Side-chain swaps in an antibody Fv against a Flavobacteriaceae cytoplasmic protein

The surface covered by this antibody Fv was a patch of helices and neighbouring loops on a cytoplasmic protein from Flavobacteriaceae, offering aromatic rings, charged side chains and exposed backbone. Every structure and binding outcome described here was computed, not measured.

Target sequence: MQEPLFDHKLLIEMAWYKMPFGAHKGRFLSELPEAYYVWFRRQGFPEGKLGNYMQSVYDMKVNGIEEMLREIRRNTVNDRPVF

Starting Fv: VH: EVQLVESGGGLVQPGGSLRLSCAASGFTFSRDFMNWVRQAPGKGLEWVGEIRNKYWSYTTHYAESVKGRFTISRDDSKNSLYLQMNSLKTEDTAVYYCARDFEPFGVSGDGDDNESPWGQGTTVTVSS VL: DIVMTQTPLSLSVTPGQPASISCKSSQSLQGSFGINFLNWVLQKPGQSPQRLIYEASNRDSGVPDRFSGSGSGTDFTLKISRVEAEDVGVYYCMQQDLPHTFGQGTKLEIK

The predicted pose of the binder on its target:
């Protein structure tokens, strides 16, 4: 098993995860601006779960597949993770 | 209104020590990266170092010219930033400014990203 | 360290005339999505520095539209379309990688 990106539980959690600080606090990680992500990539992502999720969302944005997170949210509105 | 007020500057001999403080208000200090920048008399700006927030475990970074001699710390409960300067050299003579992070989309901006003032500065003079 | 080189280091301008300041970096400041991590900072006489432009071309709130930033990669320019008396001071470019570094400064004076 090579890539955790295809773990459905992880993807659902990522799709609903919200930024806990800064100018975009409270927004879903998929909805943060590209410039914001480029800043974190250059400066380093936060430690822990937040940083890991931001790294993954950044990679999805660079590859043009971030819409998958929006689709996941639409399809999991009744099964939201508790954070 | 965002405010940063530096203090603790003064005259000190080479080899001495001095501790600068920066009192912050008008924003959520604990979420910002904080910076020290200095300006020697008649010279340009020089970045001294930064301290990050709890999400980066308060990591610090320093300019090579001060690494090993200066230590940045913060107390989020007092909204305060500090610069401990040891083994001071005449080249450290400058006005020292504290500043929030340099990017409006960075870690700052709980409703105040449009305000990124530097403090008024505090003067450190290192001379015999 | 990324070296930031400004030209000219001093500029004397007749009021109402344009001014242009160049900044070159020793390494590319361009990141993903074409975003350039360069700021312009002004220090007016007797005052602490203030940011004018972020990400090479975005004006900060309250900065007059006669100020514009442009450029990408290693070459950047700050332009003032019509210089006014309150524009006097020293202009610095600054790059956002660690360690952060400034250009030498460009002193703008009124002729």
């Amino acid at each position: 098993m090579q890539e955790p990106l295809f773990d459905h539980k992880l993807l659902i959690e990522m799709a609903w995860y919200k930024m806990p600080f800064g100018a975009h606090k409270g927004r879903f990680l998929s909805e943060l601006p590209e410039a914001y992500y480029v800043w974190f990539r250059r400066q380093g992502f936060p430690e822990g779960k937040l940083g890991n999720y931001m790294q993954s969302v950044y990679d999805m944005k660079v590859n043009g597949i971030e819409e998958m997170l929006r689709e996941i949210r639409r399809n999991t509105v009744n099964d939201r993770p508790v954070f | 209104e965002v405010q940063l007020v530096e203090s603790g500057g003064g005259l000190v001999q080479p080899g001495g020590s001095l501790r600068l403080s920066c009192a912050a208000s008008g924003f959520t200090f604990s979420r910002d990266f904080m910076n020290w920048v200095r300006q020697a008399p008649g010279k340009g700006l020089e970045w001294v170092g930064e301290i990050r927030n709890k999400y980066w475990s308060y990591t610090t970074h320093y300019a090579e010219s001060v690494k090993g001699r200066f230590t940045i710390s913060r107390d989020d409960s007092k909204n305060s930033l500090y610069l401990q300067m040891n083994s001071l050299k005449t080249e450290d003579t400058a006005v020292y400014y504290c500043a929030r992070d340099f990017e409006p989309f960075g870690v700052s901006g709980d409703g105040d990203d449009n305000e990124s003032p530097w403090g008024q500065g505090t003067t450190v003079t290192v001379s015999s | 360290d990324i070296v930031m080189t400004q030209t000219p280091l001093s500029l004397s301008v007749t009021p109402g005339q344009p001014a242009s300041i160049s900044c070159k970096s020793s390494q590319s400041l361009q990141g993903s999505f074409g975003i350039n991590f360069l700021n312009w900072v002004l220090q007016k006489p007797g005052q602490s520095p203030q940011r004018l432009i972020y990400e090479a071309s975005n004006r900060d709130s309250g900065v007059p539209d006669r100020f514009s930033g442009s450029g990408s990669g290693t070459d950047f320019t700050l332009k003032i379309s019509r210089v006014e008396a309150e524009d006097v001071g020293v202009y610095y470019c600054m790059q956002q990688d660690l360690p952060h570094t400034f250009g030498q400064g460009t002193k703008l004076e009124i002729k």

The prefixes H: and L: mark the binder's heavy and light chains, and unprefixed residues belong to the target. Numbering is sequential along each chain and follows no antibody scheme. Each variant was made from, and compared with, the parent sequence, meaning the best design up to that point.

Scoring of H:p.Gly109Pro against the target placed it about level with the parent sequence in predicted binding, and it was not kept. This CDR-H3 glycine only grazed Gly22 and Ala23, so there may have been little to lose, although the proline variant could not be placed reliably.

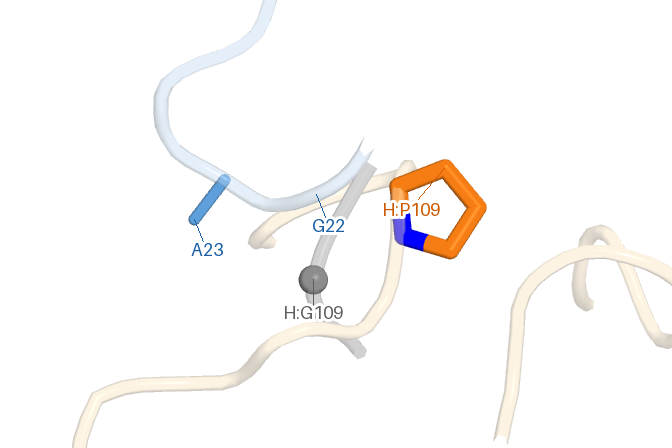
H:p.Gly109Pro near Gly22 and Ala23, with the old side chain gray, the new one orange and target residues blue. Here and below, any dashes link polar atoms that lie close in one sampled model; the text counts only contacts that most of the models share.

As far as predicted binding went, H:p.Ser57Asp/H:p.Val107Gly/L:p.Ser28Arg was detrimental. H:Ser57 had hydrogen-bonded to Glu47, H:Val107 had nestled against Phe21, Trp39 and Phe40, and the L:Ser28 backbone had bonded to Arg42. No dependable structure emerged. Lost hydrophobic packing or like charges beside Glu47 and Arg42 could each have been responsible.

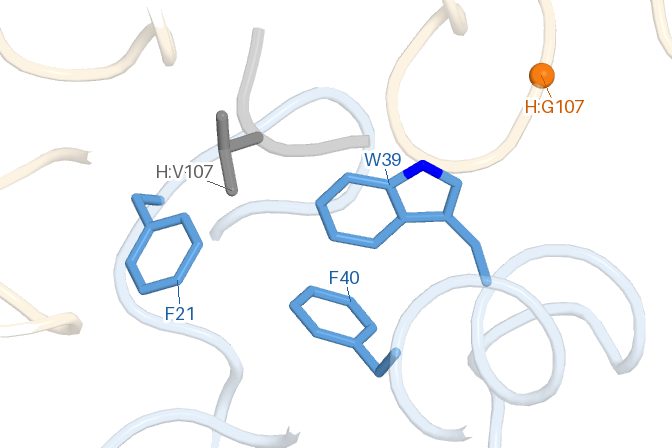
H:p.Val107Gly overlaid on the earlier pose, with Phe21, Trp39 and Phe40.

When L:p.Phe33Val was made, recognition of the target was predicted to deteriorate. The CDR-L1 ring had lain across the helical residues Glu34, Val38 and Val62. Valine was probably too short to span them, though its placement was uncertain.

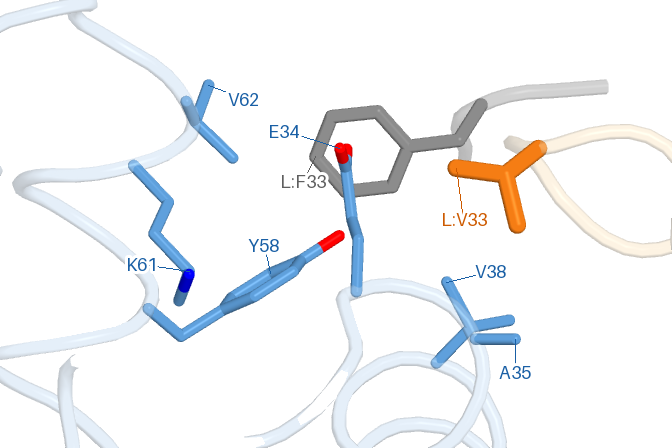
L:p.Phe33Val with Glu34, Val38, Val62 and their neighbours.

As I read the prediction, H:p.Trp56Val/L:p.Ser32Leu/L:p.Phe37Trp was a loss for binding. H:Trp56 in CDR-H2 had touched Phe21, Phe40, Phe45 and Pro46 while hydrogen-bonding to the backbone of Gly44 and Phe45. In CDR-L1, L:Ser32 had bonded to Tyr58, and L:Phe37 had rested on Val38, Trp39 and Arg42. With three contact sites changed and no trustworthy model, no single swap could be blamed.

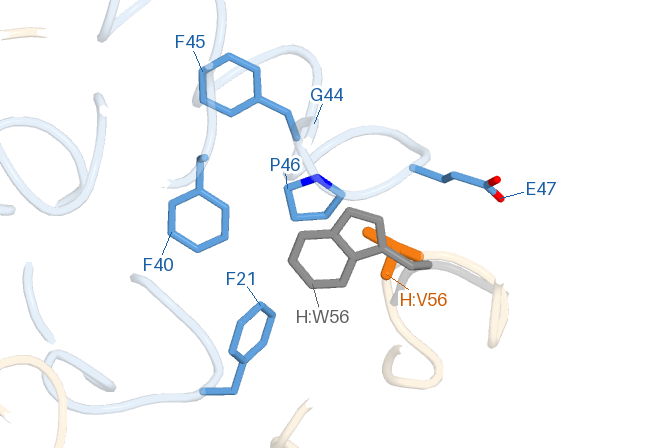
H:p.Trp56Val overlaid on the earlier pose, with Phe21, Phe40 and Gly44 to Glu47.

Bearing H:p.Trp56Tyr, the binder was predicted to bind more strongly, and this became the parent sequence. Tyrosine gave up the Phe21 contact and the bond to Phe45, but fitted against Phe40, Gly44, Phe45 and Pro46 and still bonded to the Gly44 backbone. A smaller ring with a polar tip may have suited this loop better.

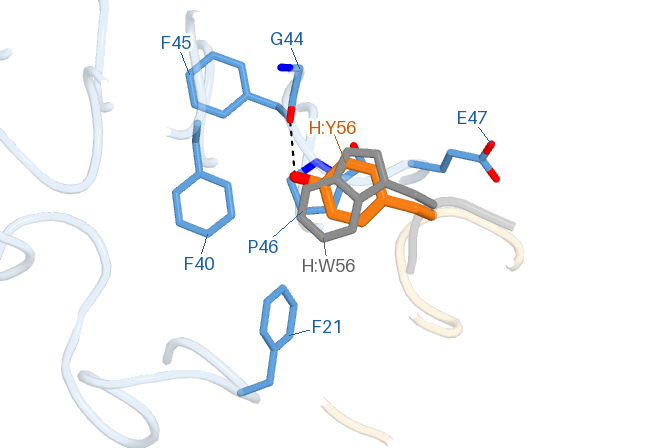
H:p.Trp56Tyr with Phe21, Phe40 and Gly44 to Glu47.

Within the binder, L:p.Phe37Tyr increased predicted affinity and was carried forward. The ring stayed against Trp39 and Arg42 but left Val38, while H:Tyr56 lost touch with Phe40. The added hydroxyl showed no hydrogen bond to the target, so the contacts did not explain the gain.

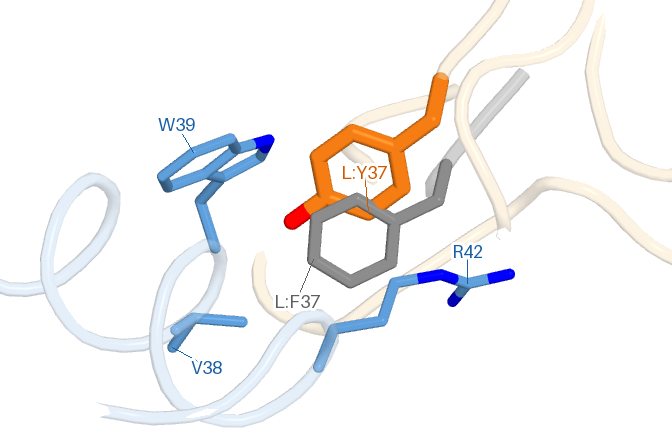
L:p.Phe37Tyr with Val38, Trp39 and Arg42.

Modelling of H:p.Tyr56Trp against the target placed it far below the parent sequence. Tyrosine had held the stretch from Gly44 to Pro46, whereas the restored tryptophan gave no reliable complex. This agreed with the earlier preference for the smaller ring.

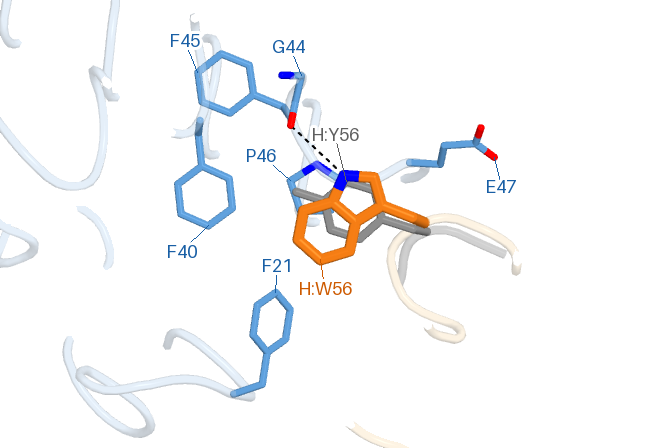
H:p.Tyr56Trp with Phe21, Phe40 and Gly44 to Glu47.

For computed binding, H:p.Tyr56Glu/L:p.Gly31Ile/L:p.Asp97Tyr was severely detrimental. It removed the H:Tyr56 ring, along with L:Asp97's salt bridge to Arg42 and hydrogen bond to Gln43. It also added bulk where L:Gly31 had skimmed Arg42. Any of these might have hurt, and the new arrangement remained unresolved.

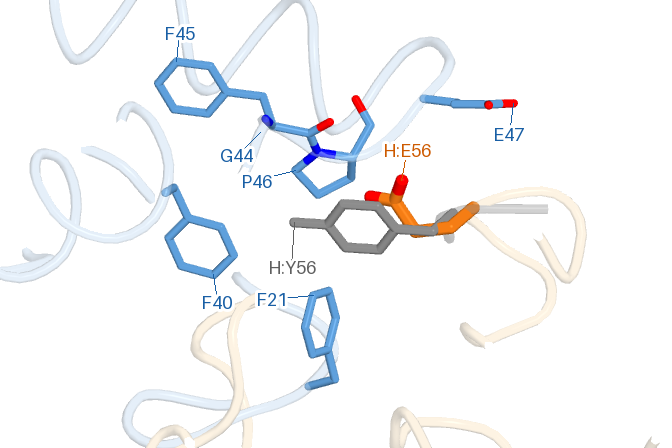
H:p.Tyr56Glu overlaid on the earlier pose, with Phe21, Phe40 and Gly44 to Glu47.

Once H:p.Asn53Trp was made, predicted recognition deteriorated sharply. The CDR-H2 asparagine had only brushed Phe21, and the variant could not be positioned with confidence. Perhaps the large indole did not fit, since a light contact need not mean spare room.

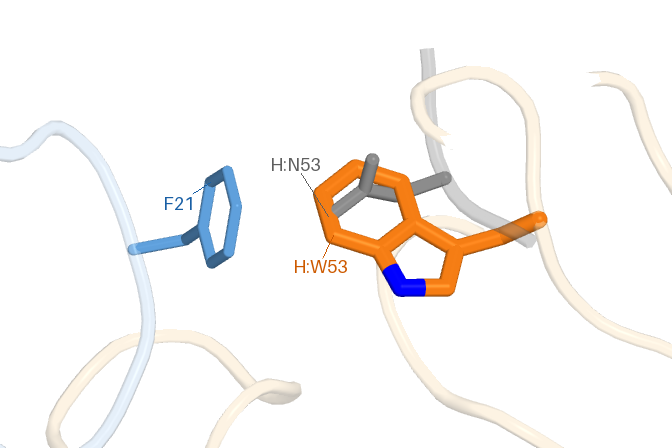
H:p.Asn53Trp beside Phe21.

On my reading, H:p.Tyr56Arg was a large predicted loss for binding. No convincing structure replaced tyrosine's contacts from Gly44 to Pro46. Arginine can donate hydrogen bonds, but its flexible, charged chain was probably a poor substitute for a ring on this largely nonpolar surface.

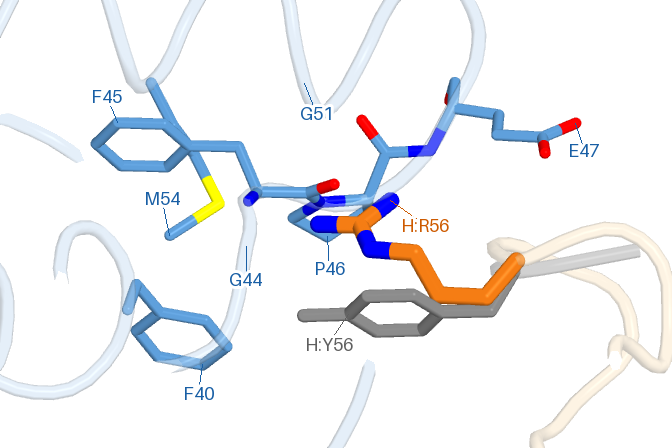
H:p.Tyr56Arg overlaid on the earlier pose, with Phe40, Gly44 to Glu47, Gly51 and Met54.

Carrying H:p.Glu103Leu, the binder was expected to bind with roughly unchanged strength, so the parent sequence stayed. The CDR-H3 glutamate had both touched and hydrogen-bonded to Trp39. Leucine kept only the packing, and H:Tyr56 regained Phe40. The hydrogen bond thus seemed dispensable.

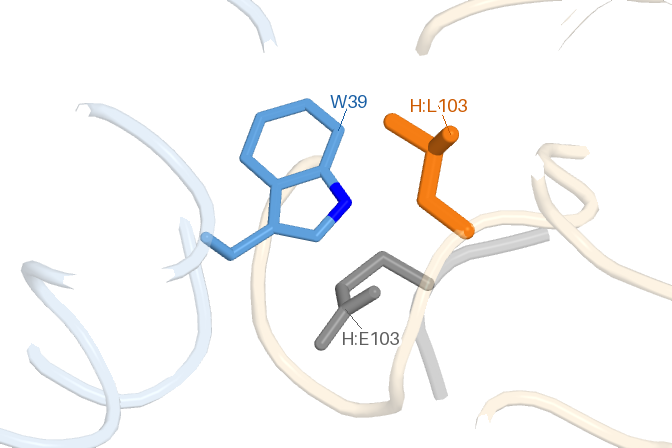
H:p.Glu103Leu beside Trp39.

The H:p.Glu103Ser change greatly increased the binder's computed affinity and entered the parent sequence. Like leucine, serine touched Trp39 without the hydrogen bond, so contacts alone did not explain the difference. A small polar residue may have avoided crowding caused by both longer side chains.

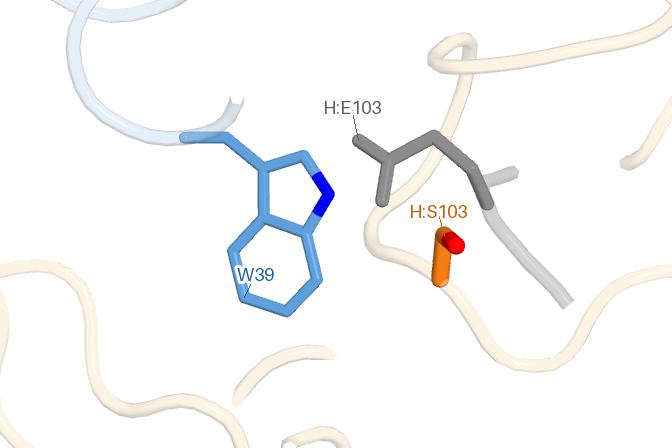
H:p.Glu103Ser beside Trp39.

The calculations put H:p.Arg52Tyr/H:p.Pro104Tyr/L:p.Tyr37Glu far below the parent sequence. H:Arg52 had made only glancing contact with Gln43, but H:Pro104 and L:Tyr37 had both pressed against Trp39, the latter also against Arg42. Disturbed packing around Trp39 was a plausible cause, though the swaps were not separated and the new geometry was unclear.

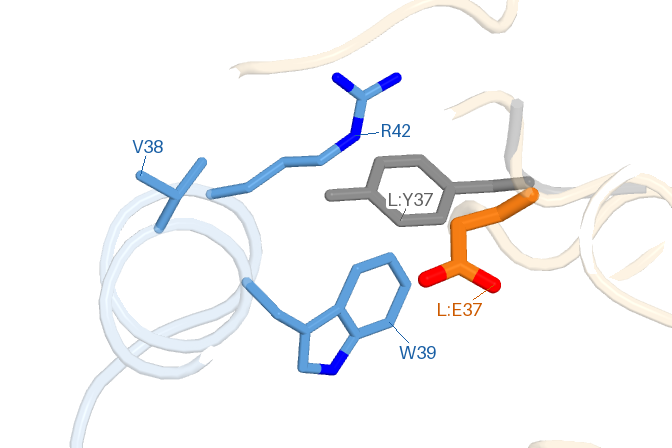
L:p.Tyr37Glu overlaid on the earlier pose, with Val38, Trp39 and Arg42.

As far as modelled binding went, H:p.Tyr56Trp, now alongside H:Ser103, was strongly detrimental. Tyrosine had bonded to the Gly44 backbone and leaned on Phe45 and Pro46, while tryptophan again yielded no credible placement. The preference had survived the change in CDR-H3.

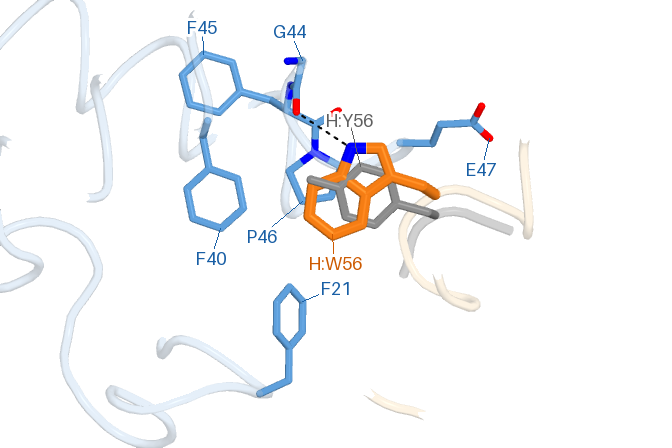
H:p.Tyr56Trp with Phe21, Phe40 and Gly44 to Glu47.

When H:p.Gly109Pro was made in this parent sequence, predicted recognition deteriorated greatly. By now the glycine formed a backbone-to-backbone hydrogen bond with Gly22. Proline kept no stable target contact, and H:Val107 came away from Trp39 and Phe40. Proline lacks an amide hydrogen and restricts the backbone, so its cost probably depended on the shape the loop had adopted.

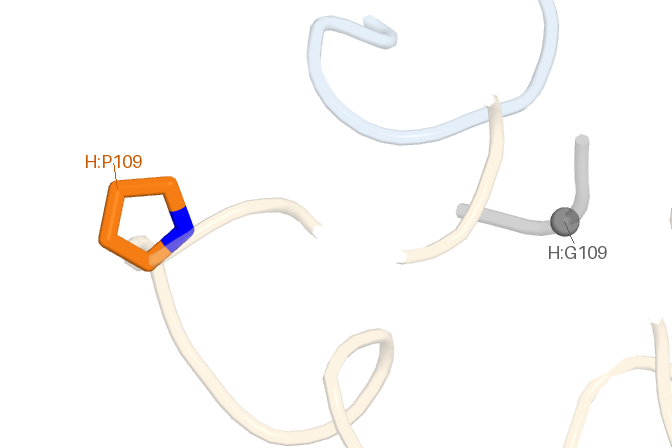
H:p.Gly109Pro, with the old binder overlaid on the new pose.

As I saw it, H:p.Arg31Tyr/H:p.Gly109Pro/L:p.Tyr37Met was a predicted gain for binding, and all three swaps were carried forward. In CDR-H1, H:Arg31 had touched Phe21 and Lys25, bringing two positive charges together. Tyrosine kept both contacts, added Gly22 and hydrogen-bonded to Lys25, plausibly relieving repulsion. The flexible L:Met37 retained Trp39 and Arg42 and also reached Ala35 and Val38. H:Pro109 lost glycine's backbone bond and merely skirted Gly22 and Ala23.

Elsewhere, H:Phe33 gained contact with Trp39 and L:Ser32 with Tyr58, while H:Tyr55 lost Leu50, H:Gly106 lost its bond to Ala23, and H:Val107 left Trp39. The gain belonged to the combination and did not show that proline itself had helped.

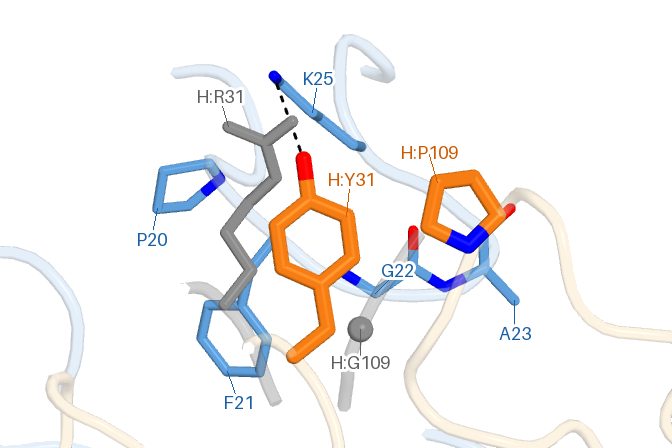
H:p.Arg31Tyr/H:p.Gly109Pro with Pro20 to Ala23 and Lys25.

Bearing H:p.Tyr56Ala, the binder was predicted to bind less strongly. Alanine reached only Pro46, giving up Phe40, Gly44 and Phe45. Hydrogen bonds from H:Tyr55 and H:Ser57 to Glu47, and from L:Gln96 to Gln43, also vanished. New contacts of H:Phe33 with Phe40, H:Arg52 with Gly44 and H:Asn53 with Phe21 apparently did not compensate, suggesting that the ring had helped seat its neighbours.

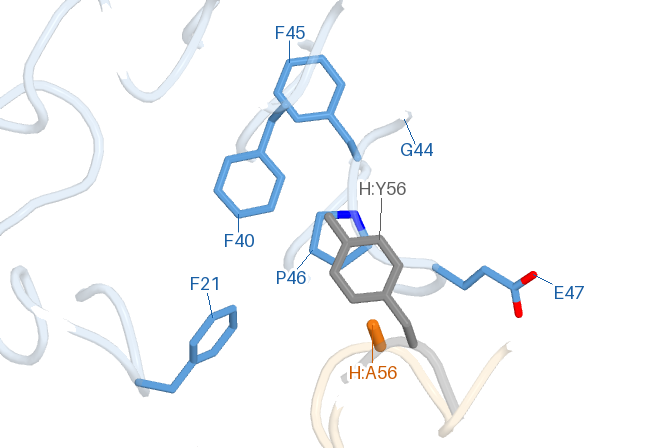
H:p.Tyr56Ala with Phe21, Phe40 and Gly44 to Glu47.

The highest-ranked design carried H:p.Arg31Tyr/H:p.Trp56Tyr/H:p.Glu103Ser/H:p.Gly109Pro/L:p.Phe37Met. It was predicted to bind far better than the start, with a confidently modelled interface.

Final Fv: VH: EVQLVESGGGLVQPGGSLRLSCAASGFTFSYDFMNWVRQAPGKGLEWVGEIRNKYYSYTTHYAESVKGRFTISRDDSKNSLYLQMNSLKTEDTAVYYCARDFSPFGVSPDGDDNESPWGQGTTVTVSS VL: DIVMTQTPLSLSVTPGQPASISCKSSQSLQGSFGINMLNWVLQKPGQSPQRLIYEASNRDSGVPDRFSGSGSGTDFTLKISRVEAEDVGVYYCMQQDLPHTFGQGTKLEIK

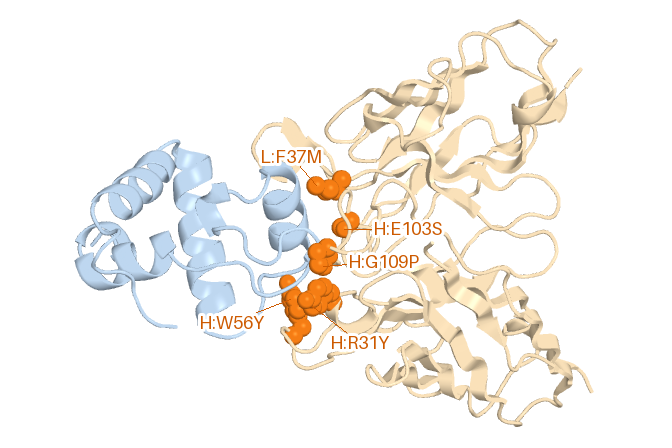
The whole final complex, with the target pale blue, the binder pale orange and side chains that differ from the start as orange spheres.

Overall, the predictions favored tyrosine at H:56 against the Gly44 to Pro46 loop, and a small serine at H:103 beside Trp39. At L:37 they favored uncharged packing over Trp39 and Arg42, with tyrosine ahead of phenylalanine. Methionine there was favored in a combination that also set a neutral, hydrogen-bonding H:Tyr31 beside Lys25. The modelled interface further rested on the L:Phe33 ring across Val38 and Val62, the hydrophobic H:Val107 on Phe21, the H:Ser57 hydrogen bond to Glu47 and the acidic L:Asp97 paired with Arg42.

The predictions disfavored tryptophan, arginine or alanine at H:56, tryptophan at H:53 and valine at L:33. Like charges beside Lys25, Arg42 or Glu47 looked worth avoiding, although that evidence came only from combined swaps. Proline at H:109 was neutral in one setting, very costly in another and present in the best design, so it had to be judged together with the rest of the sequence.